User: The target is cytochrome c from Rhodocyclales.

Target sequence: MRKIAIVIGMLAFASLAQGADAGSPQTNYMLHCSGCHGVDGSGSPGAGIPTMVNTLGHFLRVSGGRDFLVQVPGTSQSALPNGAVAELLNWILGKFSPTEIPPGSSPYSEQEVARLRNQPLDDVPAFRAEIVGRLKGIGIVIE

Starting minibinder: QSYSARLLRRYKRLLELFRALTSDPDDLREFAERAEQQFEREVAESGDAGGEEALRQLRRYIRDYLNQ

Computed backbone of the complex, before any changes:
């Protein structure tokens, strides 16, 4: 008399793969941004990729600057979901330009990213130049 | 050099650069897992004949990477 017991002993490994679809901001920066902006955010100014270091937070001070950071092709055209893009932008600002972030600024939200991401800029250099001009008008000179 | 070979070299470089950001084993594991997933998508989308072999090579590299 032999019992054949099929024991499906699949130990459920904890599917706590946080960010299985999104990943952490640190991981996403390395995969999606660091190739052009550098590990340290310094960019390649000679190649037309301005530094983010001690600079990027100033964009939050003037009209269009906050929106621009979402609308640039590197951000808006990434494969990342909107929540991951929001977390990434918040991480980038805190990492490379914490002292330039205006007091009282809100973090980017998933909803804000979703709205802006679908509104790509027609002429990115021209729009950036307008923001740089607005910053100069309030006494902040950036490249 | 094939598309998959160039992509493999890029991803090995990203793994090494990421180790310069952190020594936390959990961060390194997460990055390696996400990098492998992204690499697999990119080689699959390319249709490059070398993609499966390149993916096997990346998996071996990651195994050694996580054991450092």
């Amino acid at each position: 008399m032999r019992k054949i017991a099929i024991v499906i002993g699949m130990l459920a490994f904890a599917s706590l793969a946080q960010g299985a679809d999104a990943g952490s901001p640190q991981t996403n920066y390395m995969l999606h941004c660091s190739g052009c902006h550098g590990v340290d955010g310094s960019g390649s100014p000679g190649a037309g990729i301005p530094t983010m270091v001690n600079t990027l937070g100033h964009f939050l001070r003037v009209s269009g600057g906050r929106d621009f950071l979402v609308q640039v092709p590197g951000t808006s055209q990434s494969a990342l979901p909107n929540g991951a893009v929001a977390e990434l932008l918040n991480w980038i600002l805190g990492k490379f330009s914490p002292t330039e972030i205006p007091p009282g600024s809100s973090p980017y939200s998933e909803q804000e990213v979703a709205r802006l991401r679908n509104q790509p800029l027609d002429d990115v250099p021209a729009f950036r130049a307008e923001i740089v001009g607005r910053l100069k008008g309030i006494g902040i000179v950036i490249e | 050099q094939s598309y998959s070979a160039r992509l493999l070299r890029r991803y090995k470089r990203l793994l090494e650069l990421f180790r310069a950001l952190t020594s936390d084993p959990d961060d390194l594991r997460e990055f390696a897992e996400r990098a492998e997933q992204q690499f697999e998508r990119e080689v699959a989308e390319s249709g490059d004949a070398g993609g499966e072999e390149a993916l096997r090579q990346l998996r071996r590299y990651i195994r050694d990477y996580l054991n450092q």

Reply: The structures and binding effects discussed here all come from computation, not measurement.

User: What happens with Y11→I and E30→D in the binder?

Reply: Y11 has no consistent target contact, while E30, in helix 2, hydrogen-bonds to the target's S24 and T27. The pair is expected to hurt, and the variant cannot be placed reliably on the target. Aspartate may be too short for those bonds, though the two substitutions are not separated here.

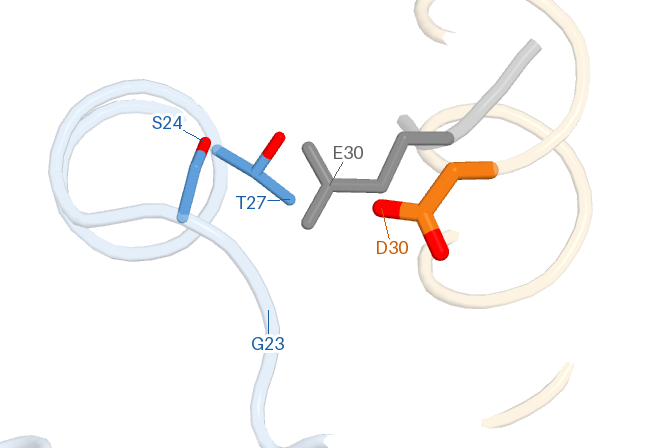
Binder E30→D near target G23, S24 and T27, with the old side chain gray, the new one orange and target residues blue. The close-ups each come from a single predicted structure, whose polar contacts are dashed; some don't hold up in repeat predictions, and the text doesn't count them.

User: What about L21→I with F31→K?

Reply: L21, in helix 1, rests against target M30 and V39, and F31, in helix 2, covers target T27, M30 and L31. The modelled interaction gets much weaker, leaving no trustworthy pose. Burying a charged lysine in this largely nonpolar patch is probably costly, and isoleucine's different branching may contribute.

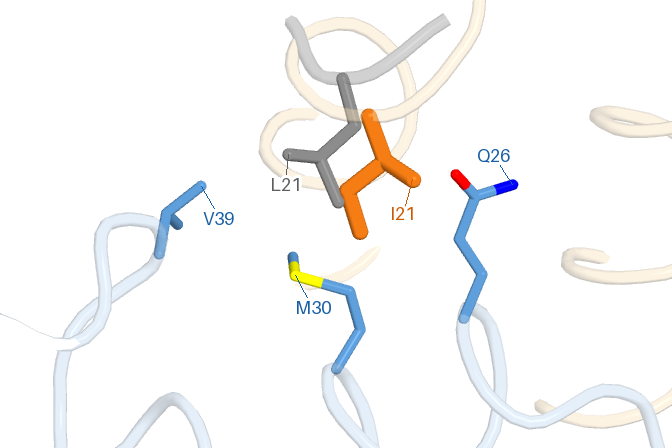
Binder L21→I, overlaid on the parent's pose, near target Q26, M30 and V39.

User: How does T22→I fare?

Reply: T22 sits in a binder loop and makes no lasting contact with the target. The predicted effect is strongly negative, and the binding position is uncertain. Contacts don't explain this; perhaps the loop needs threonine to hold its shape.

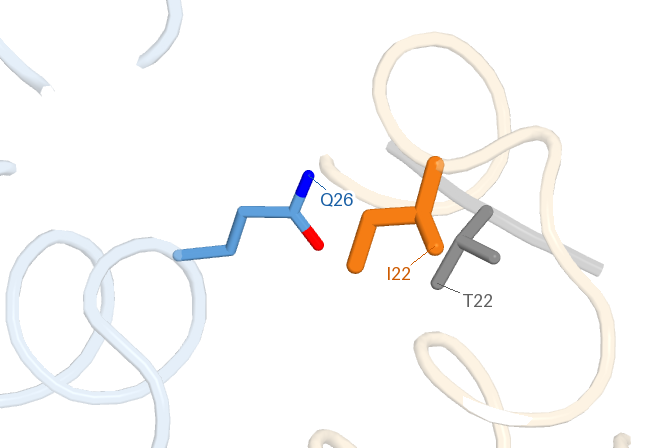
Binder T22→I near target Q26.

User: And E30→A by itself?

Reply: E30 bonds to the backbone and side chain of target S24, as well as to T27. Alanine is expected to hurt and gives no dependable pose. Its methyl group cannot form those hydrogen bonds, which suggests that they help anchor the binder.

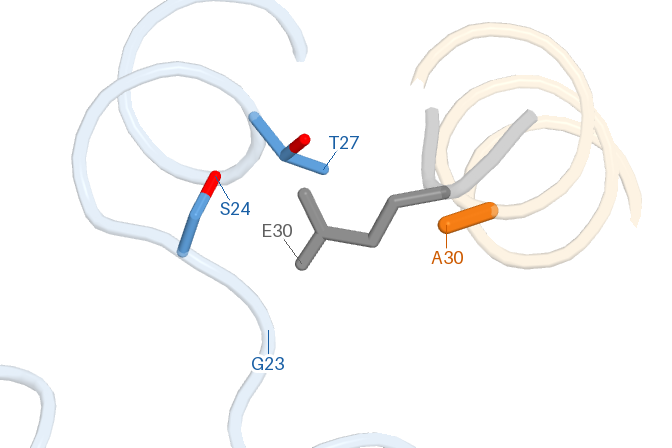
Binder E30→A beside target G23, S24 and T27.

User: What does F31→W do?

Reply: The parent's phenylalanine lies against target T27, M30 and L31. With tryptophan, the modelled interaction gets far weaker, and the new contacts cannot be read reliably. The larger ring probably doesn't fit, so being aromatic seems insufficient here.

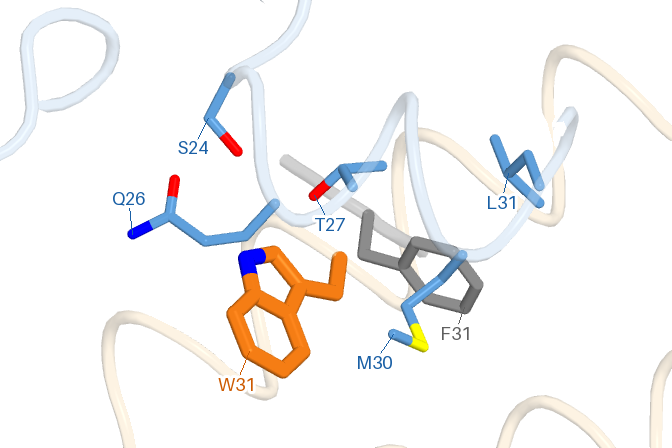
Binder F31→W among target S24, Q26, T27, M30 and L31.

User: How about F18→H?

Reply: F18, in helix 1, presses against target Q26 and M30. The predicted effect is negative, with no clear placement for the variant. Histidine is smaller and more polar, so it may cover the methionine less well.

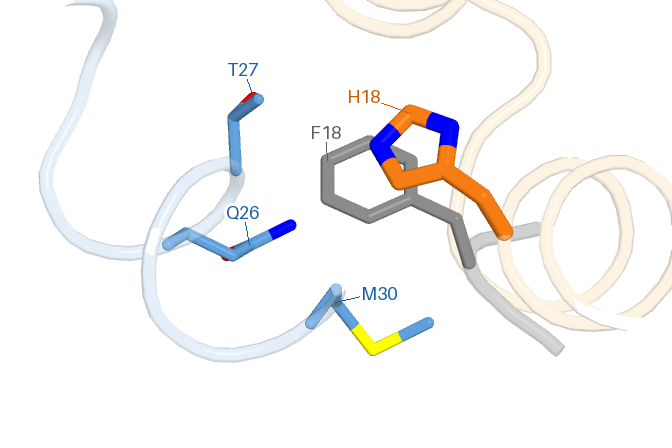
Binder F18→H near target Q26, T27 and M30.

User: What if F18→L is paired with Y11→M?

Reply: Of the two, only F18 consistently touches the target, at Q26 and M30. This variant is expected to hurt, and its pose is unresolved. Leucine stays hydrophobic but lacks the flat ring, so shape may matter, although Y11→M could share the blame.

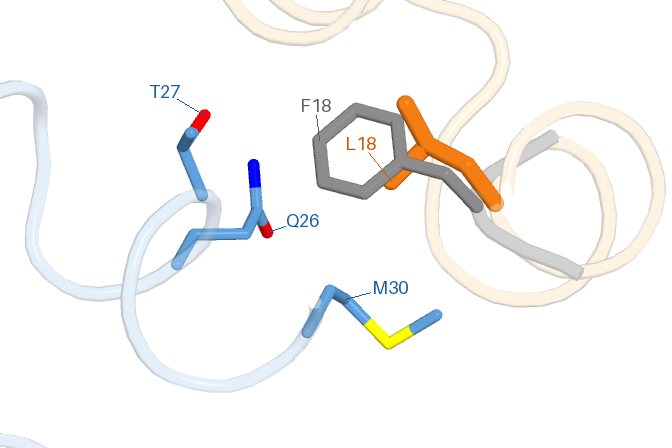
Binder F18→L, superimposed on the parent's pose, with target Q26, T27 and M30.

User: What comes of E30→D with A35→V?

Reply: E30 bonds to target S24 and T27, while A35, further along helix 2, only grazes target L31. The modelled interaction gets weaker, without a convincing pose. Shortening the acidic side chain is again a plausible cause, but valine's own effect is unknown.

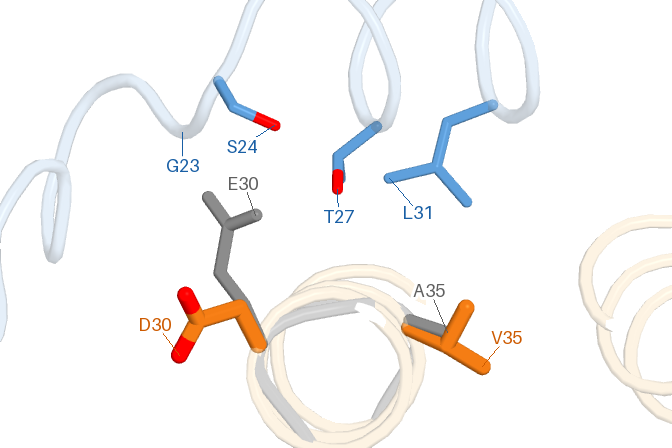
Binder E30→D and A35→V, overlaid on the parent's pose, near target G23, S24, T27 and L31.

User: And L17→W together with L21→I?

Reply: Both helix 1 leucines contact target V39, and L21 also meets target M30. The predicted effect is negative, so the starting design remains the parent. No reliable pose emerges; added bulk or altered branching may spoil the fit around the target's valine.

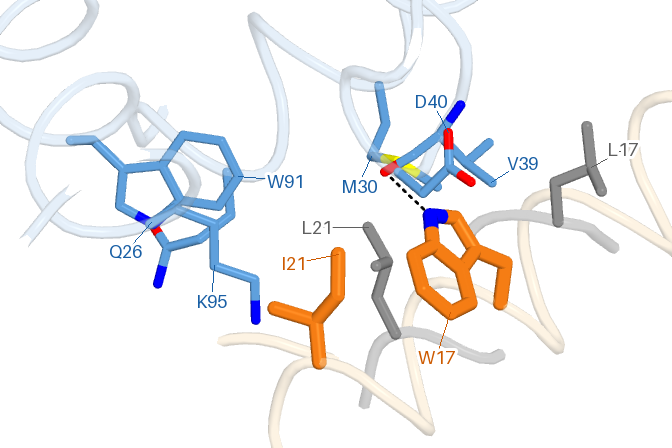
Binder L17→W and L21→I with target Q26, M30, V39, D40, W91 and K95.

User: What about R34→V with Y65→Q?

Reply: R34, in helix 2, hydrogen-bonds to the backbone of target A20, D21 and A22 and lies against D21, G23 and T27. Y65, in helix 3, has no stable target contact. The modelled interaction gets stronger, and this variant becomes the parent.

V34 now nestles against target T27 and L31, and binder R41 gains a salt bridge to target D21. In exchange, binder L17 and E30 lose their packing against target V39 and S24, respectively, and binder D27 loses its hydrogen bond to target Q26. Valine plausibly extends the nonpolar contact beside binder F31, but neither substitution is tested alone.

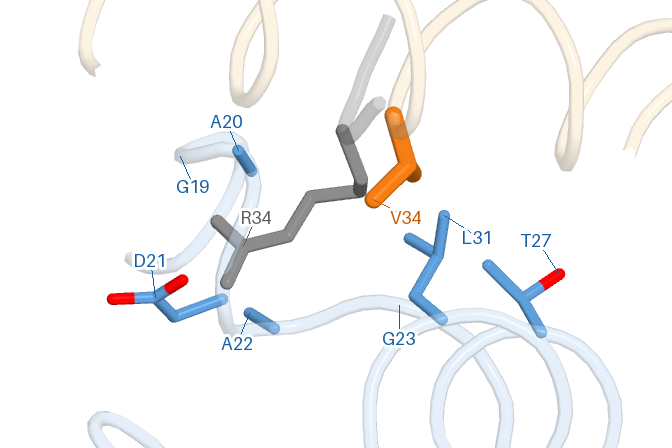
Binder R34→V near target G19, A20, D21, A22, G23, T27 and L31.

User: How does Q38→L compare with that parent?

Reply: Q38, a helical turn beyond V34, hydrogen-bonds to target H32. Leucine is expected to help and is carried forward. It sits against target D21 and L31, while binder A35 also settles onto that target leucine. Fuller hydrophobic coverage probably outweighs the lost bond.

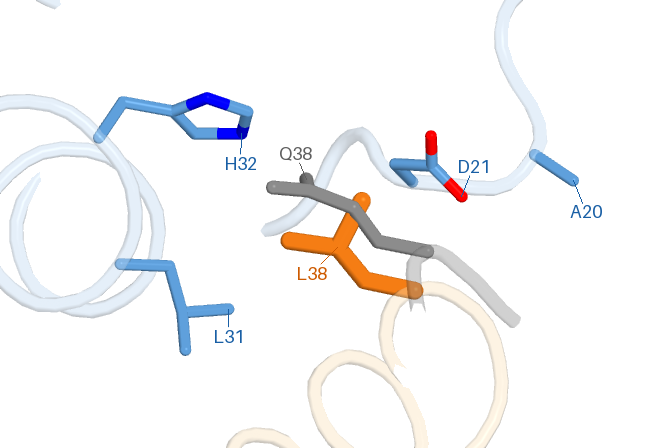
Binder Q38→L beside target A20, D21, L31 and H32.

User: What is the effect of F18→Y and L21→V?

Reply: F18 contacts target Q26 and M30, and L21 contacts target M30 and V39. The predicted effect is negative, so the parent stays. Y18 keeps the same partners, but V21 only brushes target Q26 and V39, and binder L38 loses its contact with target D21. Valine may be too short to reach the methionine, though a cost from tyrosine's hydroxyl cannot be excluded.

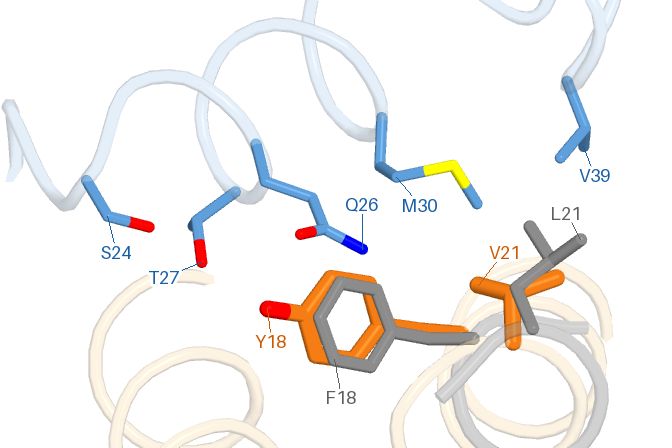
Binder F18→Y and L21→V with target S24, Q26, T27, M30 and V39.

User: What happens with E30→Y?

Reply: In this parent, E30 lies against target G23 and still bonds to S24 and T27. Tyrosine is expected to hurt badly, and no pose can be trusted. A bulky ring probably cannot reproduce the carboxylate's arrangement of hydrogen bonds.

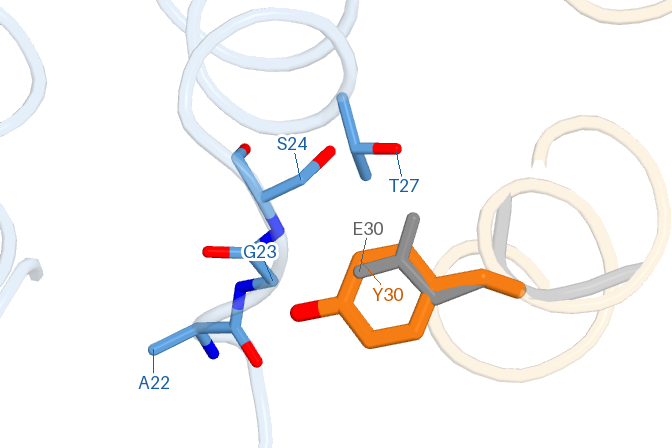
Binder E30→Y, placed on the parent's pose, near target G23, S24 and T27.

User: And E30→R?

Reply: This replaces the same bonding partner of target S24 and T27. The modelled interaction gets much weaker, with the binder's placement unclear. Arginine donates hydrogen bonds where glutamate accepts them. Taken with aspartate, alanine and tyrosine, this suggests that the site needs an acceptor with glutamate's reach.

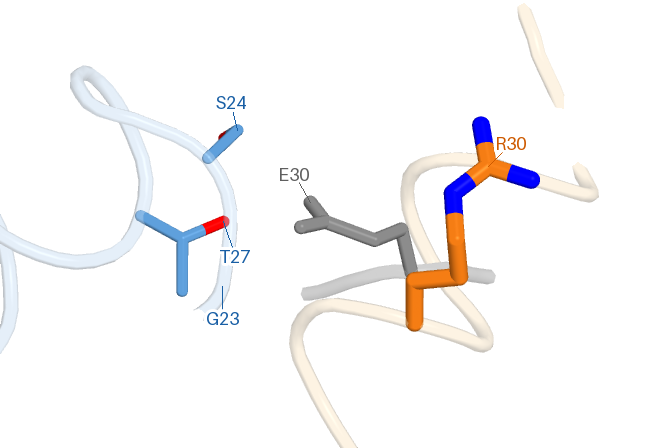
Binder E30→R beside target G23, S24 and T27.

User: How about L17→R plus R41→K?

Reply: L17 now only skims target M30 and V39, while R41, in helix 2, forms the salt bridge to target D21. The predicted effect is roughly neutral, and the parent is retained. K41 preserves the bridge, R17 lightly touches target M30, and binder L38 loses contact with target D21. Either positive side chain may serve at 41, and 17 looks peripheral, although opposing effects could cancel.

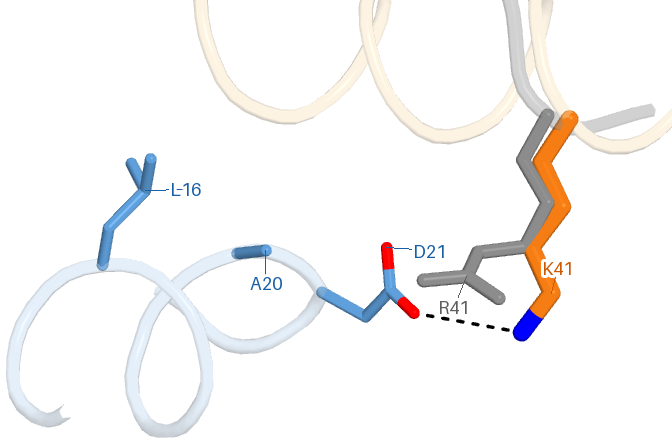
Binder R41→K near target L16, A20 and D21.

User: What does Q37→R do?

Reply: Q37, in helix 2, makes only glancing contact with target A20 and D21. The predicted effect is positive, and the substitution is kept. R37 hydrogen-bonds to the backbone of target A20, and binder L38 gains contact with target H32. Arginine's length probably lets it reach a loop carbonyl that glutamine misses.

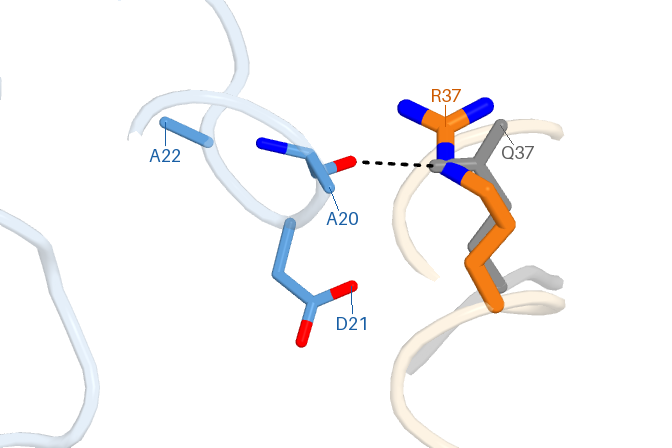
Binder Q37→R beside target A20, D21 and A22.

User: Which design comes out best overall?

Reply: The one carrying R34→V, Q37→R, Q38→L and Y65→Q. Its modelled interaction is far stronger than the starting design's, and its interface is predicted with confidence.

Final sequence: QSYSARLLRRYKRLLELFRALTSDPDDLREFAEVAERLFEREVAESGDAGGEEALRQLRRYIRDQLNQ

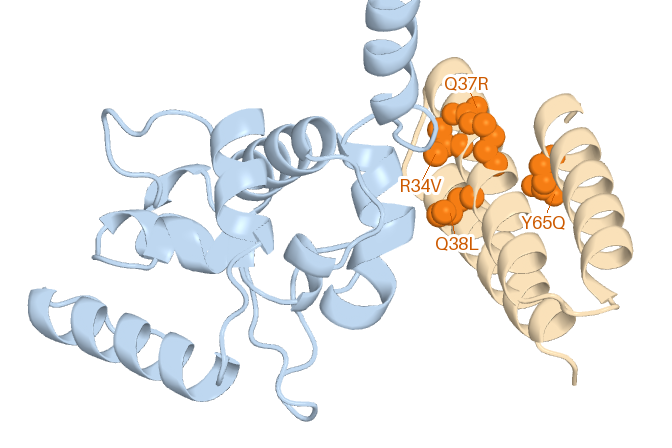
The final complex, with the target pale blue, the binder pale orange and side chains changed from the start as orange spheres.

User: What does this target want from a binder?

Reply: The predictions favor closely fitted nonpolar side chains over target T27, M30, L31 and V39. Binder F18, L21 and F31 surround the methionine, while V34, A35 and L38 extend the cover over the target's L31.

Around that patch, they favor glutamate at binder position 30 for target S24 and T27, arginine at 37 for the backbone of target A20, and a positive charge at 41 for target D21. Binder R10 also bonds to the backbone of target L31, though no variant tests it.

They argue against replacing binder E30, enlarging F31, putting histidine at 18 or putting isoleucine at loop position 22. Lysine at 31, leucine or tyrosine at 18, and β-branched side chains at 21 also look unfavorable, but that evidence comes only from paired substitutions.